Researcher: How does a small protein grip a site where an exposed strand, with backbone groups free to hydrogen-bond, lies beside helices mixing greasy, polar and charged side chains? The target is ribosome-binding factor A from Thalassobaculum, and the design is a 64-residue minibinder.

Target sequence: MADQTEVRNIIKAELSRRLDTVKIVAVNLTPQIDHDGSRALFINVVYDGKQEQLDVGQTTSMVRHIRPLLEEAGETAFPVFTYIAKSDLGNRSPEAA

Starting binder: ERVVATIAAESKGRRYYATLDEGNNVRLVVYDENGRKIDYVIQSRASEDPGKLLLELLASALAQ

The two are predicted to dock like this:
Amino acid sequence: MADQTEVRNIIKAELSRRLDTVKIVAVNLTPQIDHDGSRALFINVVYDGKQEQLDVGQTTSMVRHIRPLLEEAGETAFPVFTYIAKSDLGNRSPEAA
Amino acid sequence: ERVVATIAAESKGRRYYATLDEGNNVRLVVYDENGRKIDYVIQSRASEDPGKLLLELLASALAQ
């Protein structure tokens, strides 16, 4: 079983490396069970920057980049990335998004 | 959130679903030829031009 802190750190490092036009502020994980019983990992990514600065070539392929790293760390759930601009959080802290 | 628009595409055995909802969330899901998800991305509250972003996500995925 993967340690959630280790998984978060792996994801944040890889996101920061690949999405270098914004600052990755927080990465929040929520394990979920889909309707068909399969496991998903919902990954909320809070970034400081404008949505237009995100590289869509990277965000649309991020699952394929990160999934092998998660599997090596023992996390086999399917990752679902949600990108949230820090400016859109209102009163929520980045760690609560 | 209620879906406002959906574009479905198929190319070389992969199926692509791009959706926009009432909250301006833009979503792309890609399935391989065996029906397994291989990509899944959401852009929350795409405020400047959600329709353009929808098309950009889909075009980027189709180019890969």

Modeller: The binder lays its fourth strand along the target's strand and its helix against a target helix. Every structure and outcome here is a computer prediction, and none is measured.

Researcher: Take S44N. The binder's loop residue Ser44 pairs its backbone with target Tyr83 and rests against Ile84.

Modeller: Computed binding drops sharply. Asn keeps both contacts, but the binder's Gln43 leaves target Tyr47 and Gln51 for Thr59. The larger side chain may disturb the end of the strand.

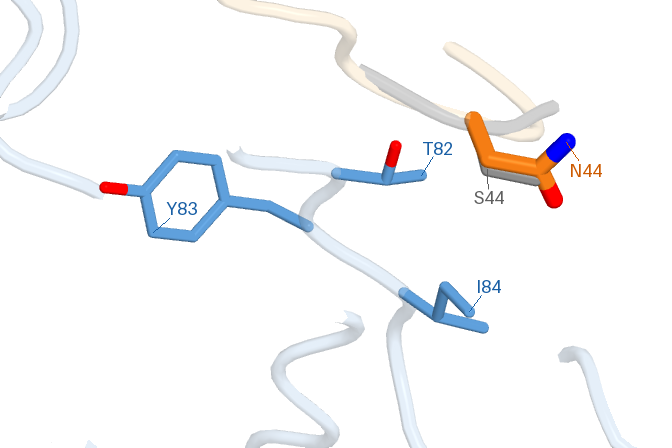
S44N near target Thr82, Tyr83 and Ile84, with the old side chain gray, the new one orange and target residues blue. Each close-up shows one of several predicted models, with close polar atoms joined by dashes; the text counts only contacts that most of the models share.

Researcher: What about E56M? Glu56, in the binder's helix, only grazes the target's Val56.

Modeller: Computed binding holds level. Met settles against the valine, but that contact apparently isn't enough, so the start remains the incumbent.

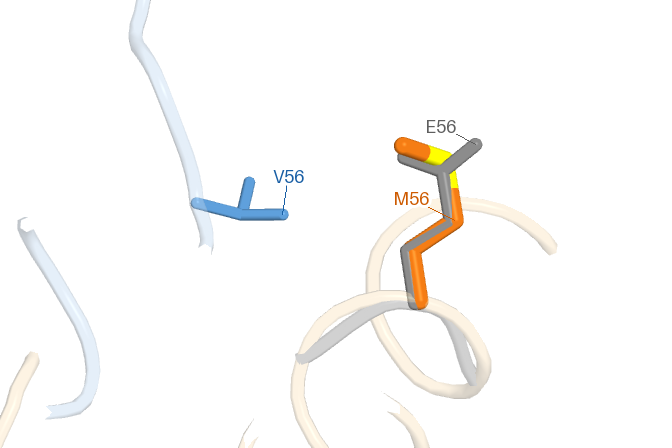
E56M beside target Val56.

Researcher: And A61K, where the same helix just brushes target Thr60?

Modeller: It is expected to hurt badly. Lys lies against Thr60 and hydrogen-bonds to its backbone, but binder Ser60 loses target Val56, and binder Asp39 no longer nestles against target Arg64. The long side chain probably makes room at its neighbours' expense.

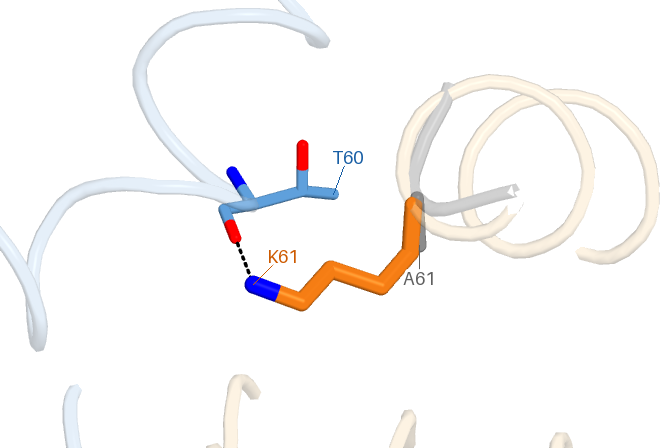
A61K beside target Thr60.

Researcher: How does E56H fare, replacing that glutamate at the edge of target Val56?

Modeller: Computed binding goes up, and this mutant becomes the incumbent. His sits against the valine. A compact ring may fit well there, though Met makes the same contact, so the contacts don't explain the difference.

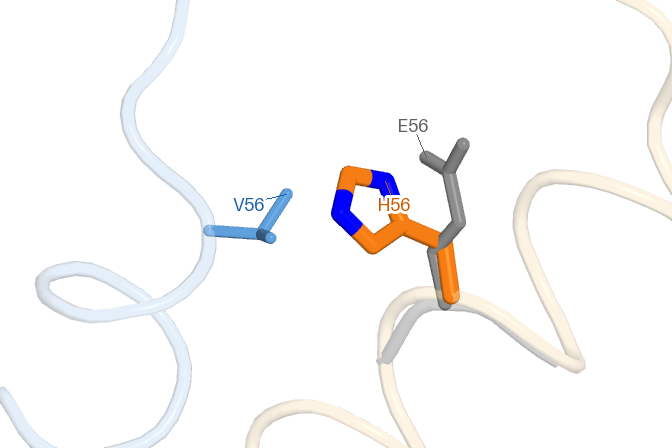
E56H beside target Val56.

Researcher: What does S44R do to the serine's hold on target Tyr83 and Ile84?

Modeller: Computed binding falls a long way. Arg keeps both and adds target Thr82, but brings its positive charge near target Arg92. Repulsion may contribute, although neutral Asn also suffers, which points to size.

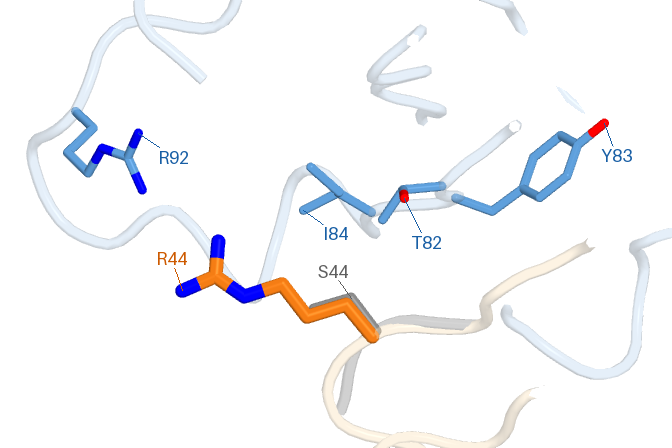
S44R with target Thr82, Tyr83, Ile84 and Arg92.

Researcher: Consider R45L. Arg45, in that binder loop, leans on target Asp88.

Modeller: The swap is expected to hurt greatly, and the binder has no reliable placement. Plausibly, a purely greasy side chain is a poor neighbour for a carboxylate.

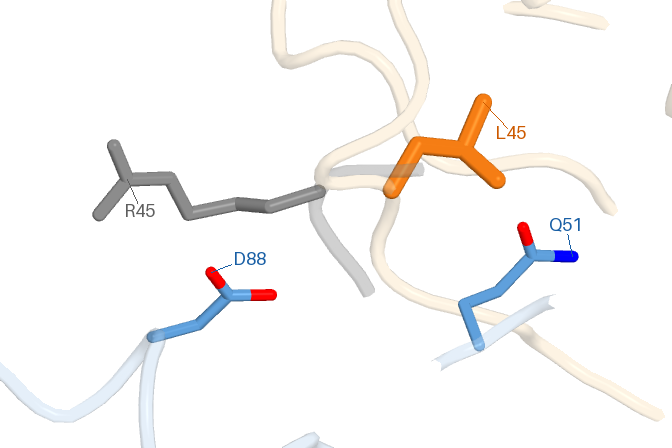
R45L with target Gln51 and Asp88.

Researcher: Now Y40L+L57F+A61M. Strand residue Tyr40 covers target Phe78 and Val80 and pairs with Phe81's backbone. On the binder's helix, Leu57 meets target Val56 and Thr60, and Ala61 skims Thr60.

Modeller: Down goes computed binding, steeply, with no dependable pose. Losing a ring or crowding the helix could each be responsible.

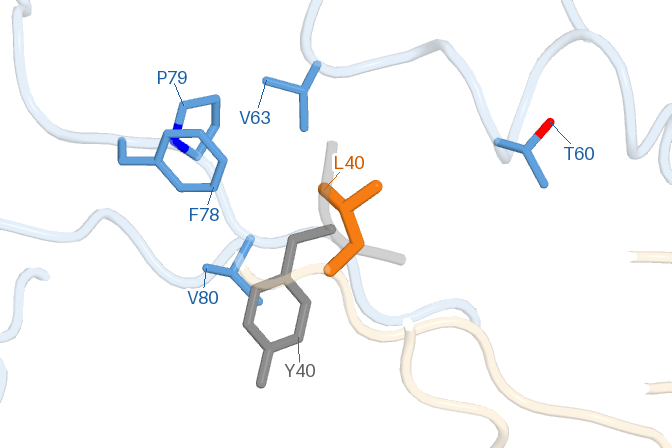
Y40L overlaid on the incumbent's pose, with target Thr60, Val63, Phe78, Pro79 and Val80.

Researcher: What of K37F+V41L+A46G? Loop residue Lys37 forms a salt bridge with target Asp34 and touches Phe78. Strand residue Val41 sits among target Thr59, Thr60 and Tyr83, while Ala46 grazes target Gln51.

Modeller: Computed binding is much lower and the docking uncertain. Phe cannot form the salt bridge, Leu is bulkier and Gly loosens a loop, but these effects can't be separated.

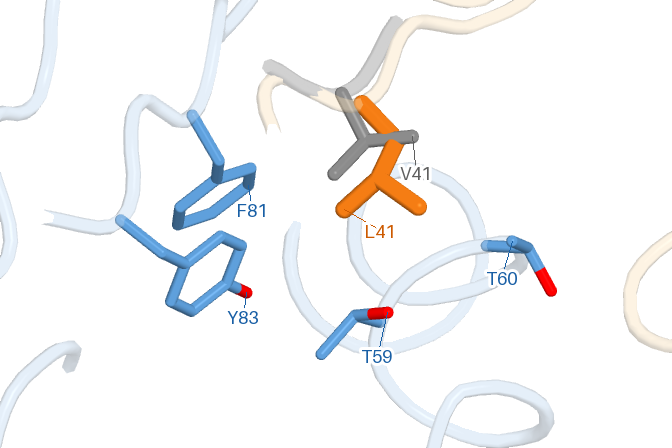
V41L overlaid on the incumbent's pose, with target Thr59, Thr60, Phe81 and Tyr83.

Researcher: Take I42G+S47N+S60N. Ile42 pairs its backbone with target Phe81 and Tyr83 and rests on Thr82. Ser47 has a backbone hydrogen bond with target Gln51, and Ser60 bonds to target Val56, Gly57 and Thr60.

Modeller: Together they are expected to hurt severely, and no clear pose emerges. Gly is a poor strand former, which makes it one suspect, though either Asn could matter.

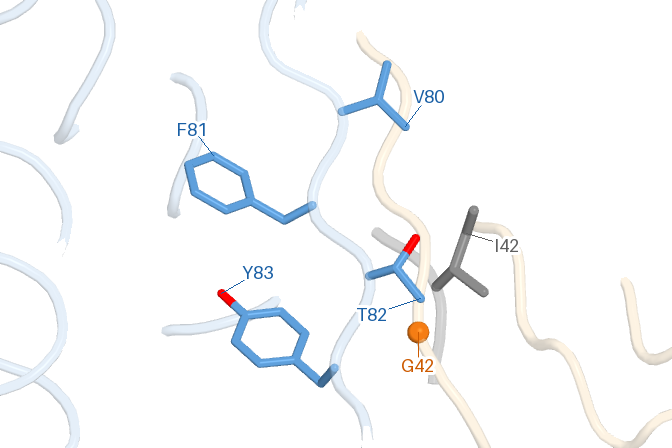
I42G overlaid on the incumbent's pose, with target Val80, Phe81, Thr82 and Tyr83.

Researcher: And D39S alone? Asp39, on the binder's strand, lies against target Arg64 in a salt bridge.

Modeller: Computed binding goes down. Ser hydrogen-bonds to the backbone of target Thr60, and binder Arg14 is no longer close to the like-charged Arg64. Neither seems to repay the lost charge pair.

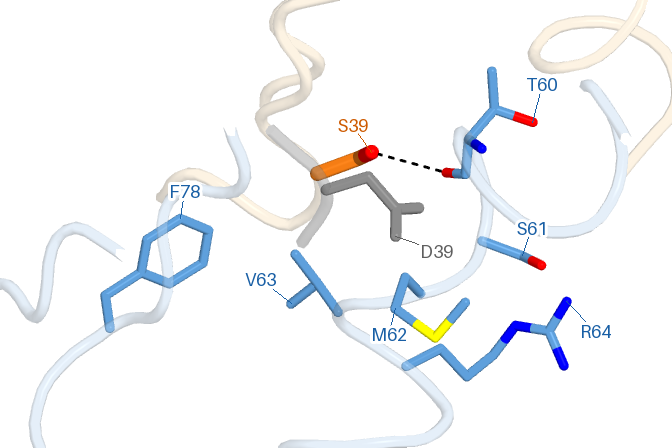
D39S with target Thr60 through Arg64 and Phe78.

Researcher: How about Y40F+R45Q+A46I? The old residues meet the target at Phe78, Val80 and Phe81 for Tyr40, Asp88 for Arg45, and faintly Gln51 for Ala46.

Modeller: There is a large fall in computed binding. Phe still covers Phe78 and Val80 but drops the backbone bond, Gln stays by Asp88, and Ile finds no steady partner. Binder Gln43 also loses target Tyr47, Gln51 and Tyr83, suggesting that the strand's hold loosens.

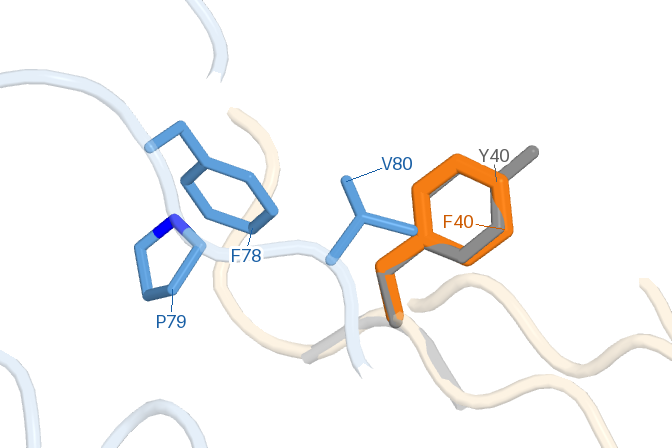
Y40F with target Phe78, Pro79 and Val80.

Researcher: Consider R14D+L28F+Q43N. Arg14 sits near target Arg64, and Leu28 touches target Thr60. Gln43 lies against target Gln51 and hydrogen-bonds to Tyr47 and Tyr83's backbone.

Modeller: This mutant is expected to hurt a great deal, and its position is unresolved. Any benefit from reversing the charge may be outweighed by a bulky Phe or an Asn too short to reach.

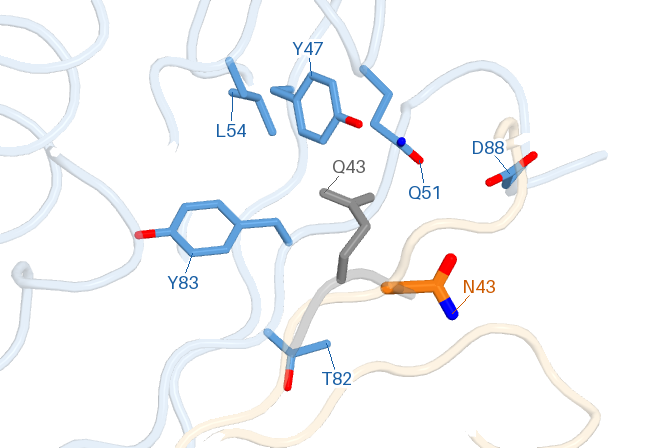
Q43N overlaid on the incumbent's pose, with target Tyr47, Gln51, Leu54, Thr82, Tyr83 and Asp88.

Researcher: What happens with Y40W+S44E+L57W? On the target, Tyr40 holds Phe78, Val80 and Phe81, Ser44 holds Tyr83 and Ile84, and Leu57 holds Val56 and Thr60.

Modeller: Computed binding plunges. All those contacts survive, and Glu adds a salt bridge to target Arg92. However, binder Val41 loses target Thr60 and binder Ser60 loses target Gly57, so the added bulk may prise the surfaces apart.

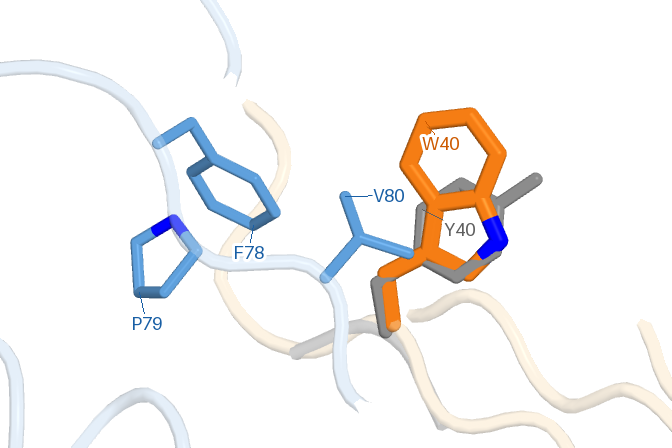
Y40W with target Phe78, Pro79 and Val80.

Researcher: And I38R? Strand residue Ile38 makes only glancing contact with target Val63, Arg64 and Phe78.

Modeller: It is expected to hurt heavily, leaving no trustworthy pose. A positive charge probably sits badly between greasy groups and another arginine, and Ile may also support the binder's own sheet.

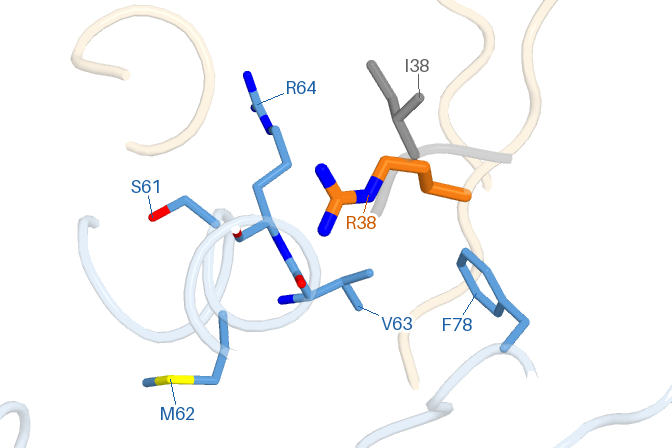
I38R overlaid on the incumbent's pose, with target Ser61 through Arg64 and Phe78.

Researcher: Take V41R+A46N+H56V. Val41 nestles among target Thr59, Thr60 and Tyr83, Ala46 skims target Gln51, and His56 rests on target Val56.

Modeller: Computed binding sinks far below the incumbent's, without a settled pose. A long, charged Arg in the valine's niche is a plausible cause, but it isn't isolated.

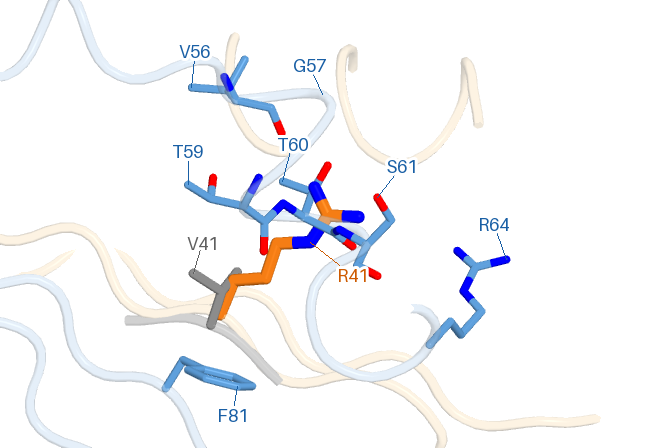
V41R overlaid on the incumbent's pose, with target Val56, Gly57, Thr59, Thr60, Ser61, Arg64 and Phe81.

Researcher: What about Y40L+L53M+L57G? Tyr40 lies along target Phe78, Val80 and Phe81. In the binder's helix, Leu53 brushes target Gln51 and Val56, and Leu57 presses on Val56 and Thr60.

Modeller: Much weaker binding is predicted, and the placement is doubtful. Gly removes a greasy contact and tends to destabilise helices, which may compound the loss of the ring.

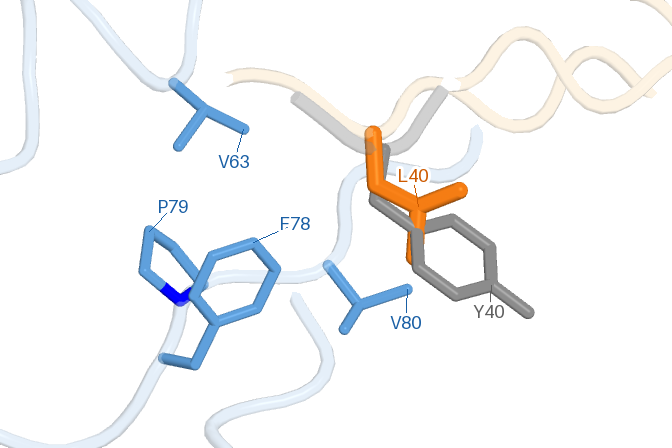
Y40L with target Val63, Phe78, Pro79 and Val80.

Researcher: Now R36D+K37R+Q43Y. Loop residue Arg36 has no steady partner, Lys37 meets target Asp34 and Phe78, and Gln43 meets target Tyr47, Gln51 and Tyr83.

Modeller: Computed binding rises, and all three swaps join His56 in the incumbent. Asp36 stays clear of the target, while Arg37 preserves the lysine's contacts. Tyr43 gives up the glutamine's hydrogen bonds but spreads over target Gln51, Leu54 and Thr59, bonding to the threonine. Binder Ser44 and Ser47 gain contacts with Gln51, though binder Ser60 loses bonds to the target's backbone. A ring with a hydroxyl seems suited to this partly polar patch, but no single swap can take the credit.

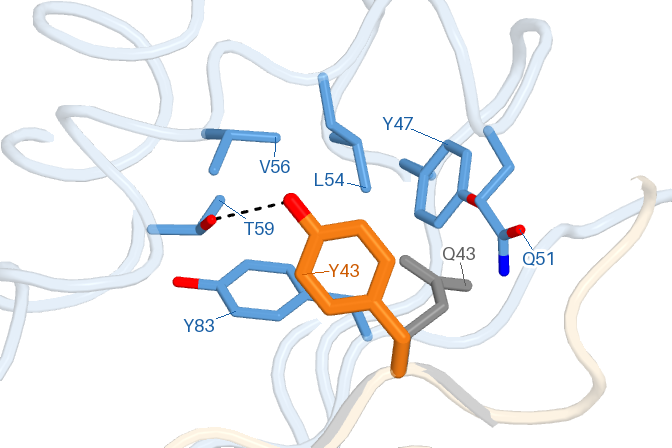
Q43Y with target Tyr47, Gln51, Leu54, Val56, Thr59 and Tyr83.

Researcher: How does R37L+D39F+V41L do? Arg37 and Asp39 form salt bridges with target Asp34 and Arg64, and Val41 touches target Thr59, Thr60 and Tyr83.

Modeller: Computed binding goes down sharply. Leu37 touches only target Phe78, Phe39 turns to target Thr59, Thr60 and Val63, and Leu41 keeps the valine's partners. Both bridges vanish, binder Tyr40 loses Phe78, and binder Leu28 loses Thr60. Greasy contact appears a poor substitute for those charge pairs.

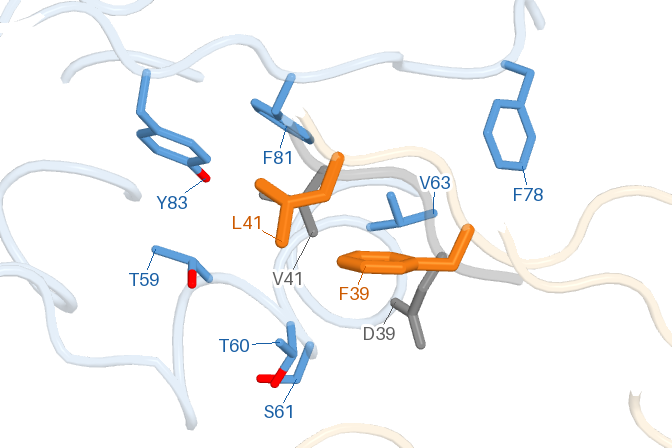
D39F+V41L with target Thr59, Thr60, Ser61, Val63, Phe78, Phe81 and Tyr83.

Researcher: And Y40H, at the tyrosine that covers target Phe78 and Val80 and pairs with Phe81?

Modeller: Computed binding is essentially unchanged, so Tyr stays. His keeps all three contacts, although binder Ser47 no longer rests against target Gln51. A smaller flat ring apparently serves too.

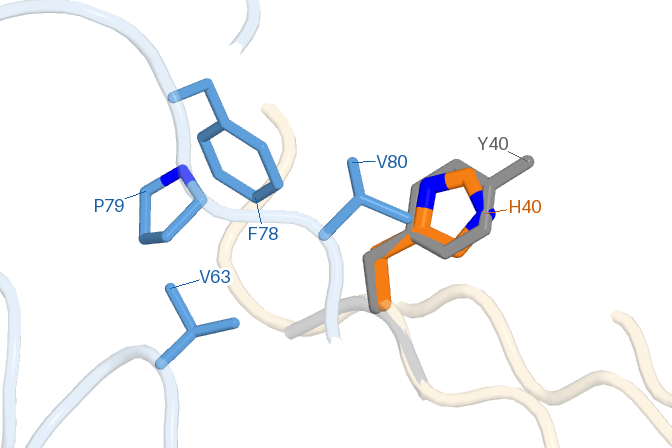
Y40H with target Val63, Phe78, Pro79 and Val80.

Researcher: Which design comes out best overall?

Modeller: The one carrying R36D+K37R+Q43Y+E56H. Its computed binding is far above the start's, and its interface is confidently predicted.

Final binder: ERVVATIAAESKGRRYYATLDEGNNVRLVVYDENGDRIDYVIYSRASEDPGKLLLHLLASALAQ

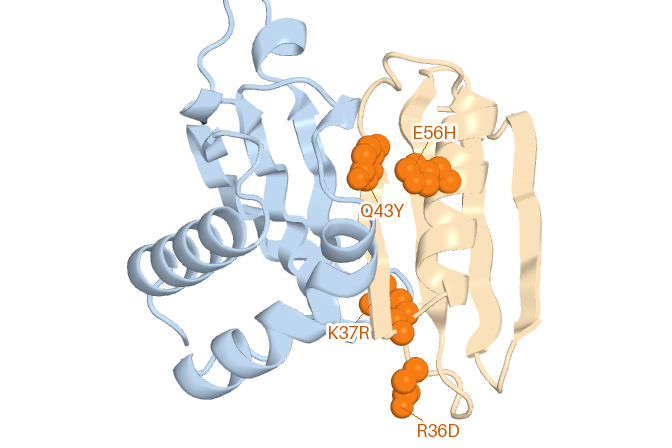
The final complex, with the target pale blue, the binder pale orange and the side chains that differ from the start as orange spheres.

Researcher: So what does this target want from a binder?

Modeller: The predictions favor a strand that pairs with target Phe81 and Tyr83 through binder positions 40, 42 and 44. Along it, they favor Tyr or His at 40 over target Phe78 and Val80, and a small Ser at 44. Charges should complement the target, with an acid at 39 for Arg64 and a base at 37 for Asp34. On the binder's helix, His at 56 is preferred against target Val56. Val41, Ile42, Tyr43 and Leu57 supply the binder's close packing, though they are judged only in combined swaps.

The predictions disfavor larger residues at 44, Lys at 61, Arg at 38 and Leu in place of Arg45. They also warn against adding a contact that costs the neighbouring residues theirs.